# Reshaping a nanobody's interface with a DUF4177 protein

The starting design is a nanobody that sits against a DUF4177 domain-containing protein from the Microgenomates group.

Target sequence: MAEKWKYKRIVAVKSDGLVVQIDGVAQTDRHGTDIDRMLEMYGDAGYKLIATNDTTFGGTPAIQYVFMASAGPLRD

Starting nanobody: EVQLQASGGGLVQAGGSLRLSCAASRSVSNVMFDGWYRQAPGKQRELVASIFSNGDTLYPDSVKGRFAISRDNAENTVYLQMNSLKPEDTAVYYCNTDIRGEEDFWGQGTQVTVSS

Modelled complex:
């Protein structure tokens, strides 16, 4: 049976893991959570990390983390 | 089928407070987290608070220290307390419930307008 999927996207600075974007929205104060905490919270919730991609944020090297969870079977 | 009803929006002066409510039509099992999002005209919808099933909370930096999410399981209701409101907080606020193995449930939204 085909599945629907749902996703979360987090961007963190490559050098220290500071989260700078959550689901496309920039973190303005940079007092935020690091990527290790995000992995823990979303993993405990049932999201799986399925991809990482090198990227930049404002010219700074960063990594995009893509999390996925099942959204159930496709409906007729 | 679960329905989410968001309420509590309104017009408030800068520096003021509002409390939003998101009531579910019935109890919901297998909740991964509940969230509040907001969307201003011409902008992307953004997360403003999440509360995970274990009680952990998550806030973006733009609202941290000003907004507080909470859950009342007996009432099937999630709240967003918004303090020290600023004009840039003006948006339609949507609640959502993220369910393990199901599509998310979304409320219809409630307008918050903060005048300078």
């Amino acid at each position: 049976m085909a599945e629907k999927w749902k996703y979360k996207r987090i961007v963190a600075v490559k050098s220290d893991g500071l989260v700078v974007q959550i689901d496309g929205v920039a973190q303005t104060d940079r007092h935020g959570t690091d990527i290790d905490r995000m992995l823990e919270m979303y993993g405990d919730a049932g999201y799986k990390l399925i991809a990482t991609n090198d990227t930049t944020f404002g010219g700074t090297p960063a990594i995009q983390y893509v999390f996925m969870a099942s959204a159930g079977p496709l409906r007729d | 089928e679960v329905q989410l009803q968001a309420s509590g929006g309104g017009l408030v002066q800068a520096g003021g407070s509002l409390r939003l409510s998101c009531a579910a039509s019935r109890s919901v099992s297998n909740v991964m987290f509940d969230g509040w999002y907001r969307q201003a005209p011409g902008k992307q919808r953004e997360l403003v608070a999440s509360i995970f099933s274990n009680g952990d909370t998550l806030y973006p930096d733009s609202v941290k220290g000003r907004f507080a999410i909470s859950r009342d399981n007996a009432e099937n209701t999630v709240y967003l307390q918004m303090n020290s409101l600023k004009p840039e907080d003006t948006a339609v606020y949507y609640c959502n419930t993220d369910i393990r193995g199901e599509e998310d449930f979304w409320g219809q939204g409630t307008q918050v307008t903060v005048s300078s």

Numbering runs sequentially along each chain, without an antibody scheme. The binder's CDR2 lies along a target helix spanning R37 to A45, while M32 and F33 of CDR1 cover target Y47. CDR3 forms backbone hydrogen bonds with target K6 and S70 to G72, and its acidic side chains pair with target K4 and K6.

All structures and binding changes here are computed predictions, not measurements. Each variant is made from, and compared with, the best design so far, called the template.

## L58Y, E102K and D104W

Binder L58 rests on target M38, while E102 holds target K6 through its backbone and D104 through a salt bridge. Do these substitutions push predicted affinity up or down?

Down, and no reliable pose emerges. Removing two acids and adding a lysine near target K6 plausibly spoils the charge match.

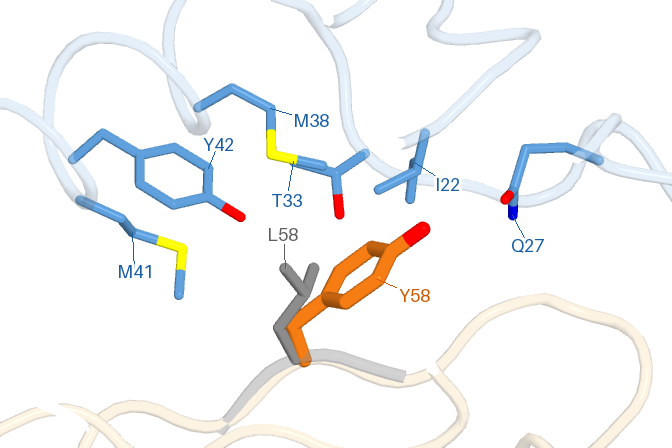
L58Y on the template's pose near target M38 and Y42, with the old side chain gray, the new one orange and target residues blue. Dashes in these pictures mark polar contacts in a single prediction; the description keeps to bonds found in a majority of the models.

## M32W, F52V and E103Y

Binder M32 covers target A45 to Y47, F52 lies against the helix, and E103 pairs with target K4. If all three change, would predicted binding suffer?

Yes, it would, and the placement becomes uncertain. Tryptophan may crowd its site while valine leaves the helix poorly covered.

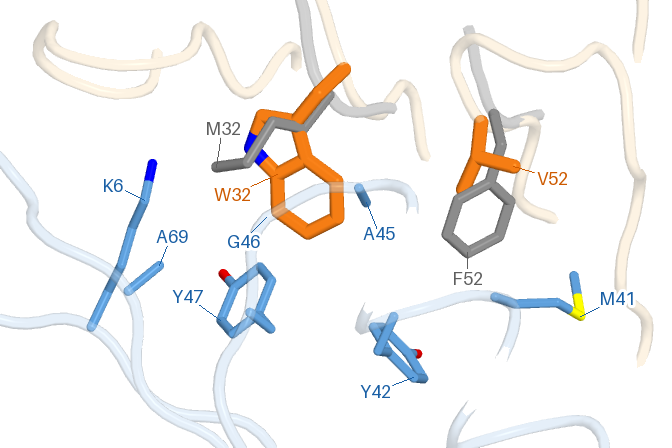
M32W and F52V on the template's pose, by target M41, A45 and Y47.

## I99P and E103P

Binder I99 bonds to target K6 through its backbone; E103 pairs with target K4 and shares a backbone hydrogen bond with target A71. Do two prolines strengthen the modelled hold?

Yes, they do, and this variant becomes the template. P99 keeps the backbone bond, P103 only grazes the target, and binder M32 gains contact with target A69. Proline restricts the backbone, so a stiffer CDR3 may outweigh the lost bonds.

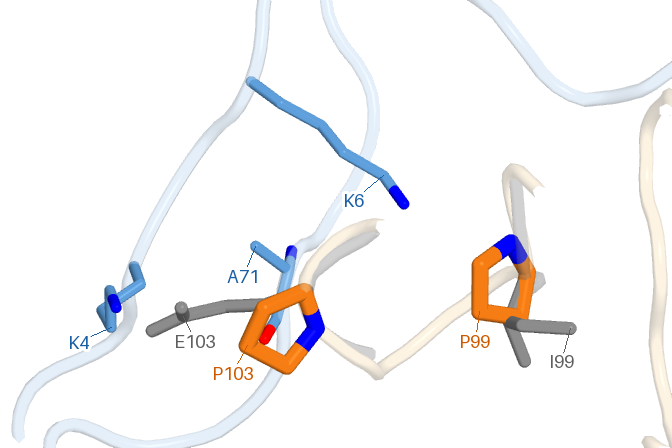
I99P and E103P beside target K4, K6 and A71.

## S53R and E102T

Binder S53 has no lasting target contact, and the E102 backbone bonds to target K6. Would you expect this pair to improve, impair or maintain binding?

It likely impairs binding severely. With no dependable pose, the contacts cannot say why.

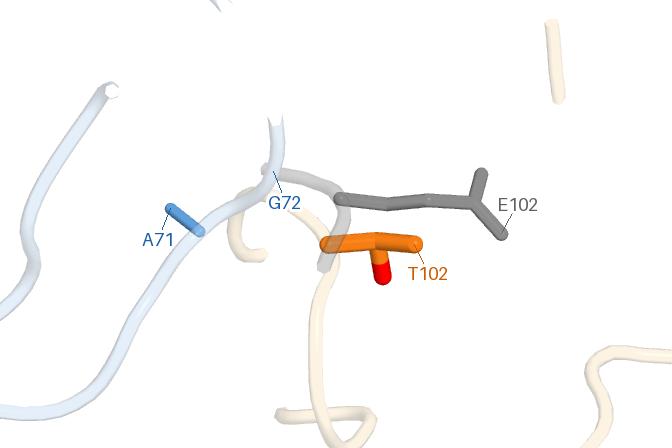
E102T beside target A71 and G72.

## M32E and G101K

Binder M32 nestles among target A45, G46, Y47 and A69, and G101 bonds backbone to backbone with target S70. Would two charged replacements be worth keeping?

No, predicted binding declines sharply, leaving no clear pose. Burying glutamate in a nonpolar patch is probably costly, and lysine may not suit the shape glycine allows.

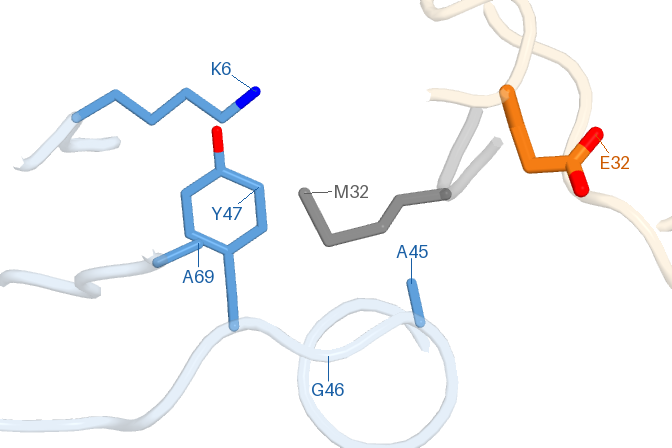
M32E on the template's pose, among target A45, Y47 and A69.

## R100W and E102T

Binder R100 hydrogen-bonds to the backbone of target A45, and E102 uses its own backbone to reach target K6. Which way does predicted affinity move?

Far down, without a trustworthy pose. E102T has now appeared in two large losses, which casts suspicion on it without isolating it.

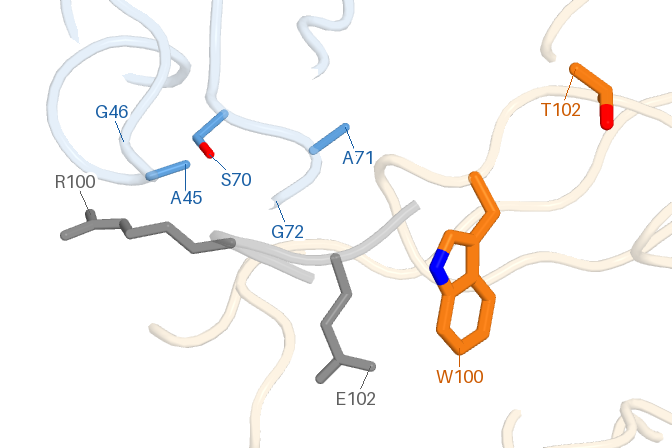
R100W and E102T on the template's pose, near target A45, S70 and A71.

## D56R, R100W and E102T

The same pair, at the contacts with target A45 and K6, now joins a charge reversal at binder D56, the salt-bridge partner of target R37. Would binding be expected to suffer?

Yes, the predicted loss is again large and the pose unresolved. Whatever D56R does, it cannot rescue the other two.

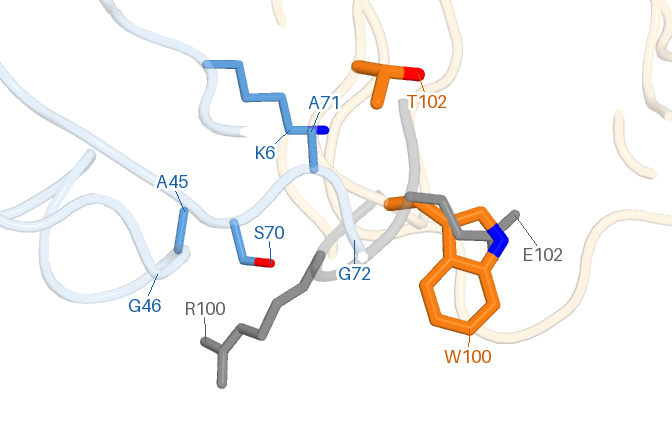
R100W and E102T on the template's pose, near target K6, G46 and S70.

## M32Y, F52I and L58A

Binder M32 touches the patch around target Y47, F52 covers target M41, Y42 and A45, and L58 meets target T33 and M38. Does this trio tighten the modelled grip?

No, it becomes much weaker, with no convincing placement. Shrinking two side chains probably strips hydrophobic packing from the helix, and tyrosine may fit less easily than flexible methionine.

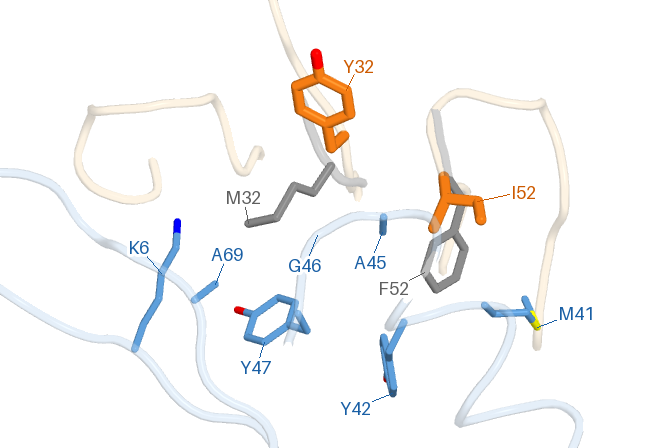
M32Y and F52I on the template's pose, against target M41, Y42 and Y47.

## D98R and G101N

Binder D98 pairs with target K6 and hydrogen-bonds to target Y47, while G101 bonds to the backbone of target S70. What is your estimate: better, worse or unchanged binding?

Likely much worse, and the pose is in doubt. Arginine would bring positive charge close to target K6 and K8, so repulsion is a reasonable guess.

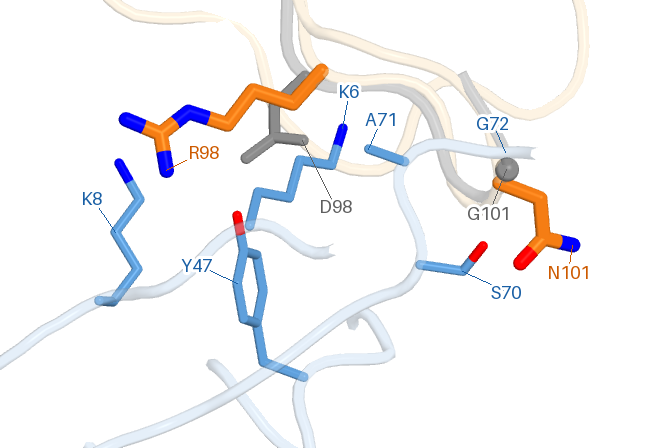
D98R and G101N on the template's pose, near target K6, K8 and S70.

## D56R, Y59P and D98E

Binder D56 pairs with target R37, Y59 has no stable partner, and D98 engages target K6 and Y47. Would these substitutions be worth adopting?

Yes, predicted binding improves, and all three enter the template. E98 keeps the hydrogen bond to target Y47 and moves its salt bridge to target K8, perhaps thanks to its longer reach. R56 pairs with target E40 and leans on target M41, which may offset the like charge of target R37 nearby. P59 merely brushes the target, while binder E46 gains hydrogen bonds to target T28. No single substitution can take the credit.

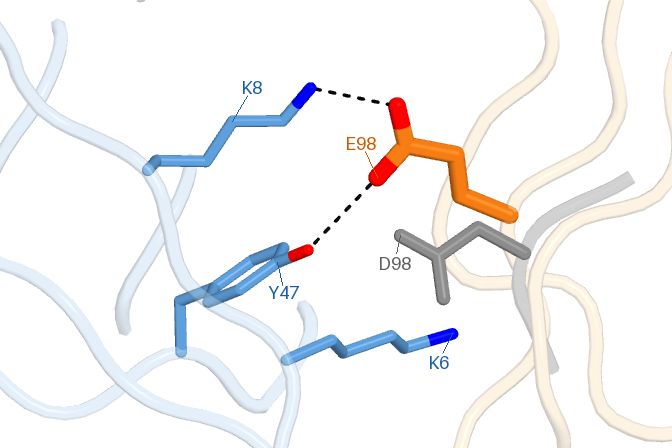
D98E with target K6, K8 and Y47.

## F33L, R56H and R100W

Binder F33 contacts target K8, Y42 and Y47; R56 pairs with target E40 beside R37; and R100 now only skims target A45 and S70. Does predicted affinity rise or fall?

It rises, making this the template. H56 hydrogen-bonds to target R37 and still touches M41, W100 lies against target G46 and S70, and L33 retains only target Y47. The backbone of binder V63 also gains a bond to target D29. Relief of charge repulsion and new aromatic packing may both help. Evidently R100W, earlier part of two losses, is acceptable in different company.

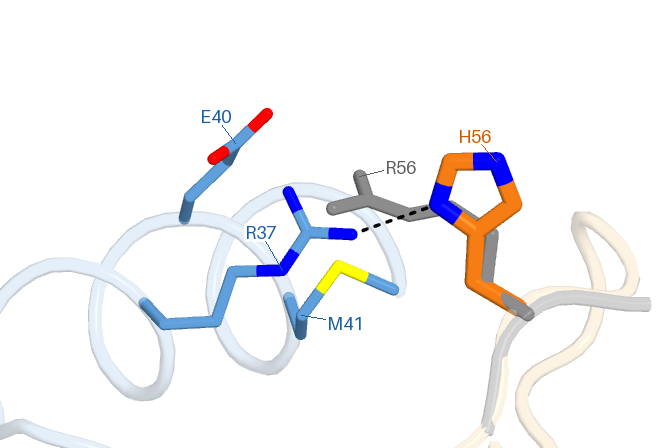
R56H with target R37, E40 and M41.

## M32A, N54G and G101N

Binder M32 spans target A45 to Y47 and A69, N54 hardly reaches the helix, and G101 bonds to target S70. Would changing them cost any predicted binding?

Yes, it weakens. A32 reaches only target A45, binder L33 loses target Y47, and N101 bonds to the backbone of target G72 instead. G54 has no regular contact. Thinner packing around target Y47 is a likely contributor.

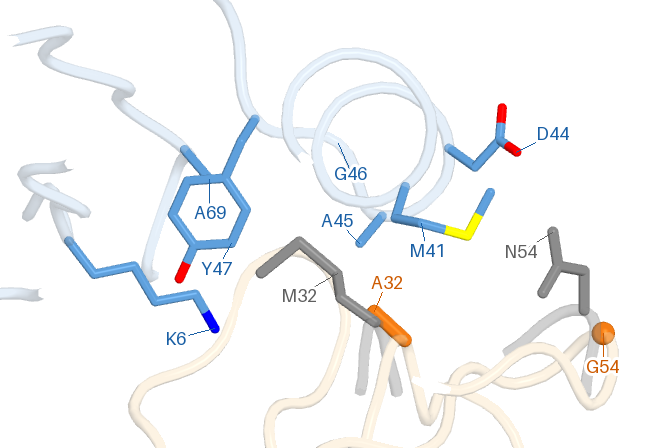
M32A and N54G near target D44, A45 and Y47.

## L33F, F52W and G101T

Binder L33 touches target Y47, F52 sits on the helix, and G101 meets the backbone of target S70. Do larger side chains give a stronger modelled hold?

No, a far weaker one, with no settled pose. Earlier templates accommodate F33, so crowding by tryptophan or loop strain from threonine seems the likelier cause.

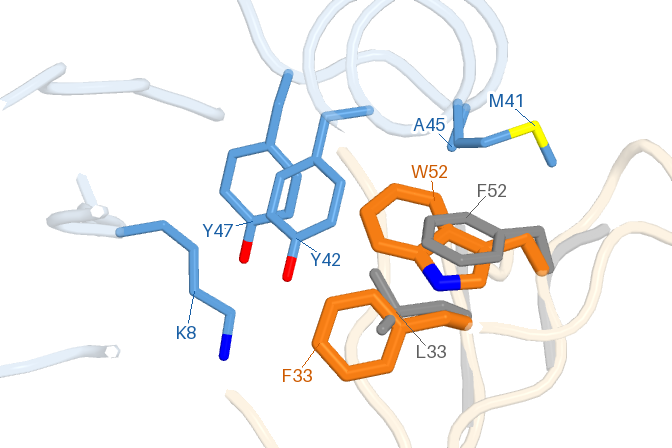
F52W and L33F on the template's pose, by target M41, Y42 and Y47.

## H56R and E102T

Binder H56 hydrogen-bonds to target R37, and the E102 backbone to target K6. Do you expect binding to gain, lose or hold?

It is predicted to lose heavily. R56 forms salt bridges with target E40 and D44 but again sits near target R37. T102 keeps the backbone bond, and binder L33 loses target Y47. These contacts hardly explain so large a drop. Since an earlier template carries R56, E102T is again suspect, perhaps through lost negative charge or altered loop shape.

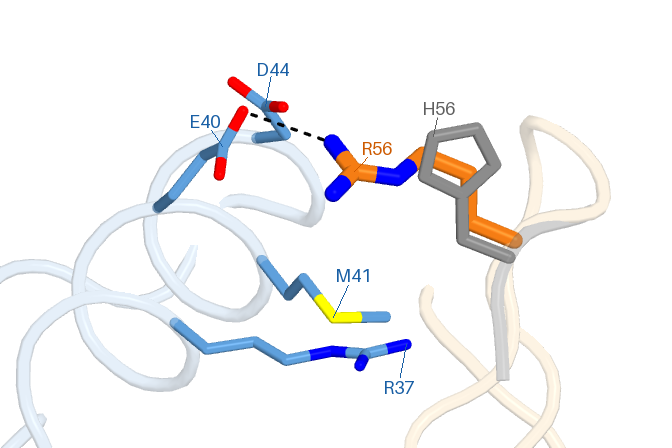
H56R among target R37, E40, M41 and D44.

## F52V, P59S and E98Y

Binder F52 covers target M41, Y42 and A45, P59 lightly brushes a target loop, and E98 bonds to target K8 and Y47. Is this set worth keeping?

No, predicted binding falls steeply and the placement is unreliable. The variant probably sacrifices both helix packing and a useful charge pair.

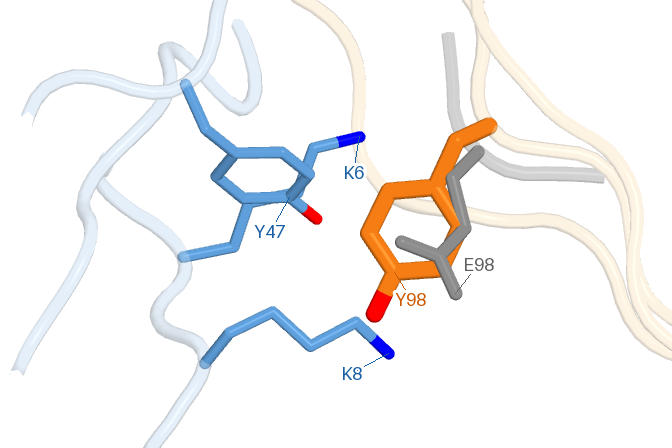
E98Y on the template's pose, near target K6, K8 and Y47.

## S53R and W100Y

Binder S53 just grazes target A45, while W100 rests on target G46 and S70. Would you call predicted affinity up or down?

Neither, it seems, so the template stays. R53 hydrogen-bonds to the backbone of target D44, and Y100 lies against target A69 and S70. Another aromatic ring appears to serve here, and a new hydrogen bond need not bring a net gain.

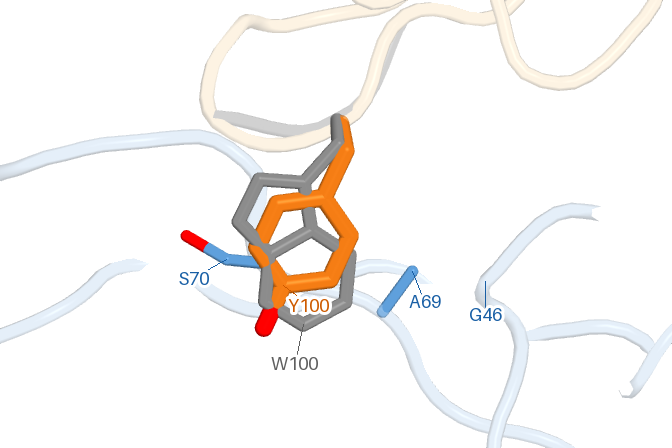
W100Y beside target G46, A69 and S70.

## E102S and P103G

The backbone of binder E102 bonds to target K6, and P103 makes only glancing contact with target K6 and A71. Would predicted binding suffer with smaller residues?

Yes, greatly, and no firm pose remains. Glycine may loosen the loop, while serine removes a negative charge near the target's lysines.

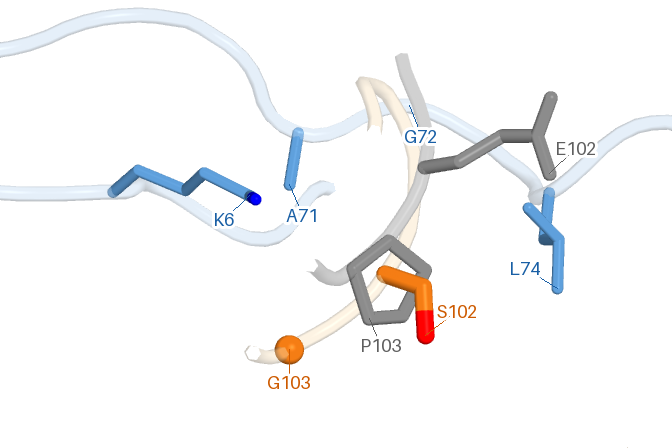
E102S and P103G near target K6, A71 and G72.

## L58F, P99Y and E102L

Binder L58 sits against target M38 and M41, while P99 and E102 both offer backbone bonds to target K6. Do these replacements strengthen the computed interaction?

No, it weakens drastically, and the pose is uncertain. Losing both proline and glutamate may disturb CDR3, though phenylalanine could also crowd the helix.

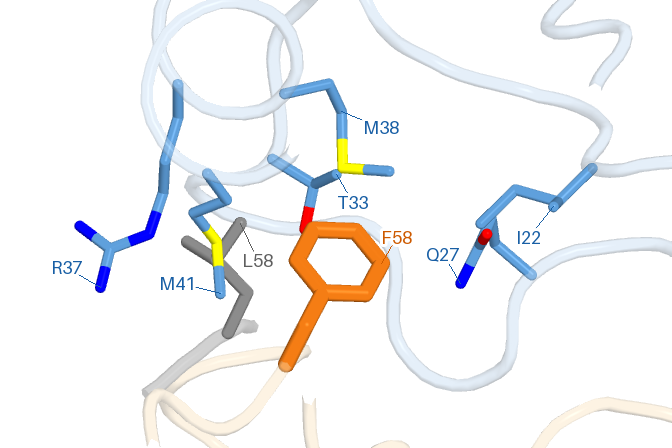
L58F near target I22, M38 and M41.

## F52M, L58F and P99R

Binder F52 and L58 share the helix face around target M41, and the P99 backbone bonds to target K6. Is binding likely to be improved, impaired or maintained?

Greatly impaired, by the prediction, with no credible pose. Poorer fit on the helix and positive charge near target K6 are both possible causes.

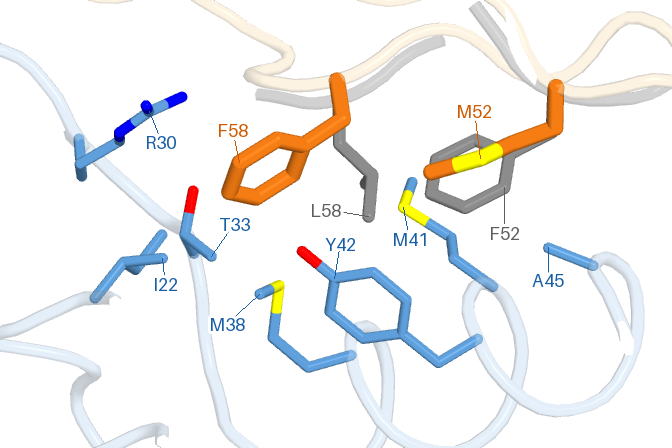
L58F and F52M by target M38, M41 and Y42.

## The resulting design

The best design is the variant that introduces F33L, R56H and R100W. Relative to the start it carries F33L, D56H, Y59P, D98E, I99P, R100W and E103P. Its predicted binding is far better, although the modelled interface is only moderately certain.

Final sequence: EVQLQASGGGLVQAGGSLRLSCAASRSVSNVMLDGWYRQAPGKQRELVASIFSNGHTLPPDSVKGRFAISRDNAENTVYLQMNSLKPEDTAVYYCNTEPWGEPDFWGQGTQVTVSS

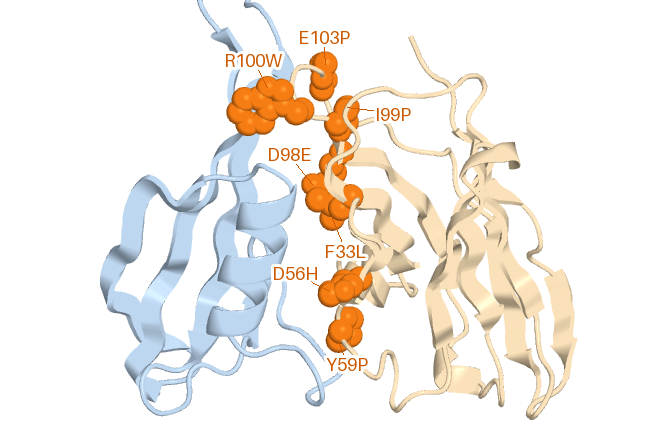
The whole final complex, with the target pale blue, the binder pale orange and side chains that differ from the start as orange spheres.

## What this target wants from a binder

Because every variant combines substitutions, preferences at single positions are inferences. On the target helix and the patch around Y47, the predictions favor fitted hydrophobic side chains: binder M32, F52 and L58, supported by L33. Every variant replacing one of those three fares worse, whether with larger or smaller residues. Beside target R37, they lean toward histidine over arginine at binder position 56.

Facing target K6 and K8, the predictions favor an acidic CDR3, with binder E98 and D104 forming salt bridges and E102 retained. They also favor prolines at binder positions 99 and 103, glycine at 101 for the backbone contact with target S70, and tryptophan or tyrosine at 100.

The changes they discourage in the binder are adding positive charge near the target's lysines, replacing G101 or E102 even though their bonds use only backbone atoms, and trimming or overfilling the hydrophobic contacts.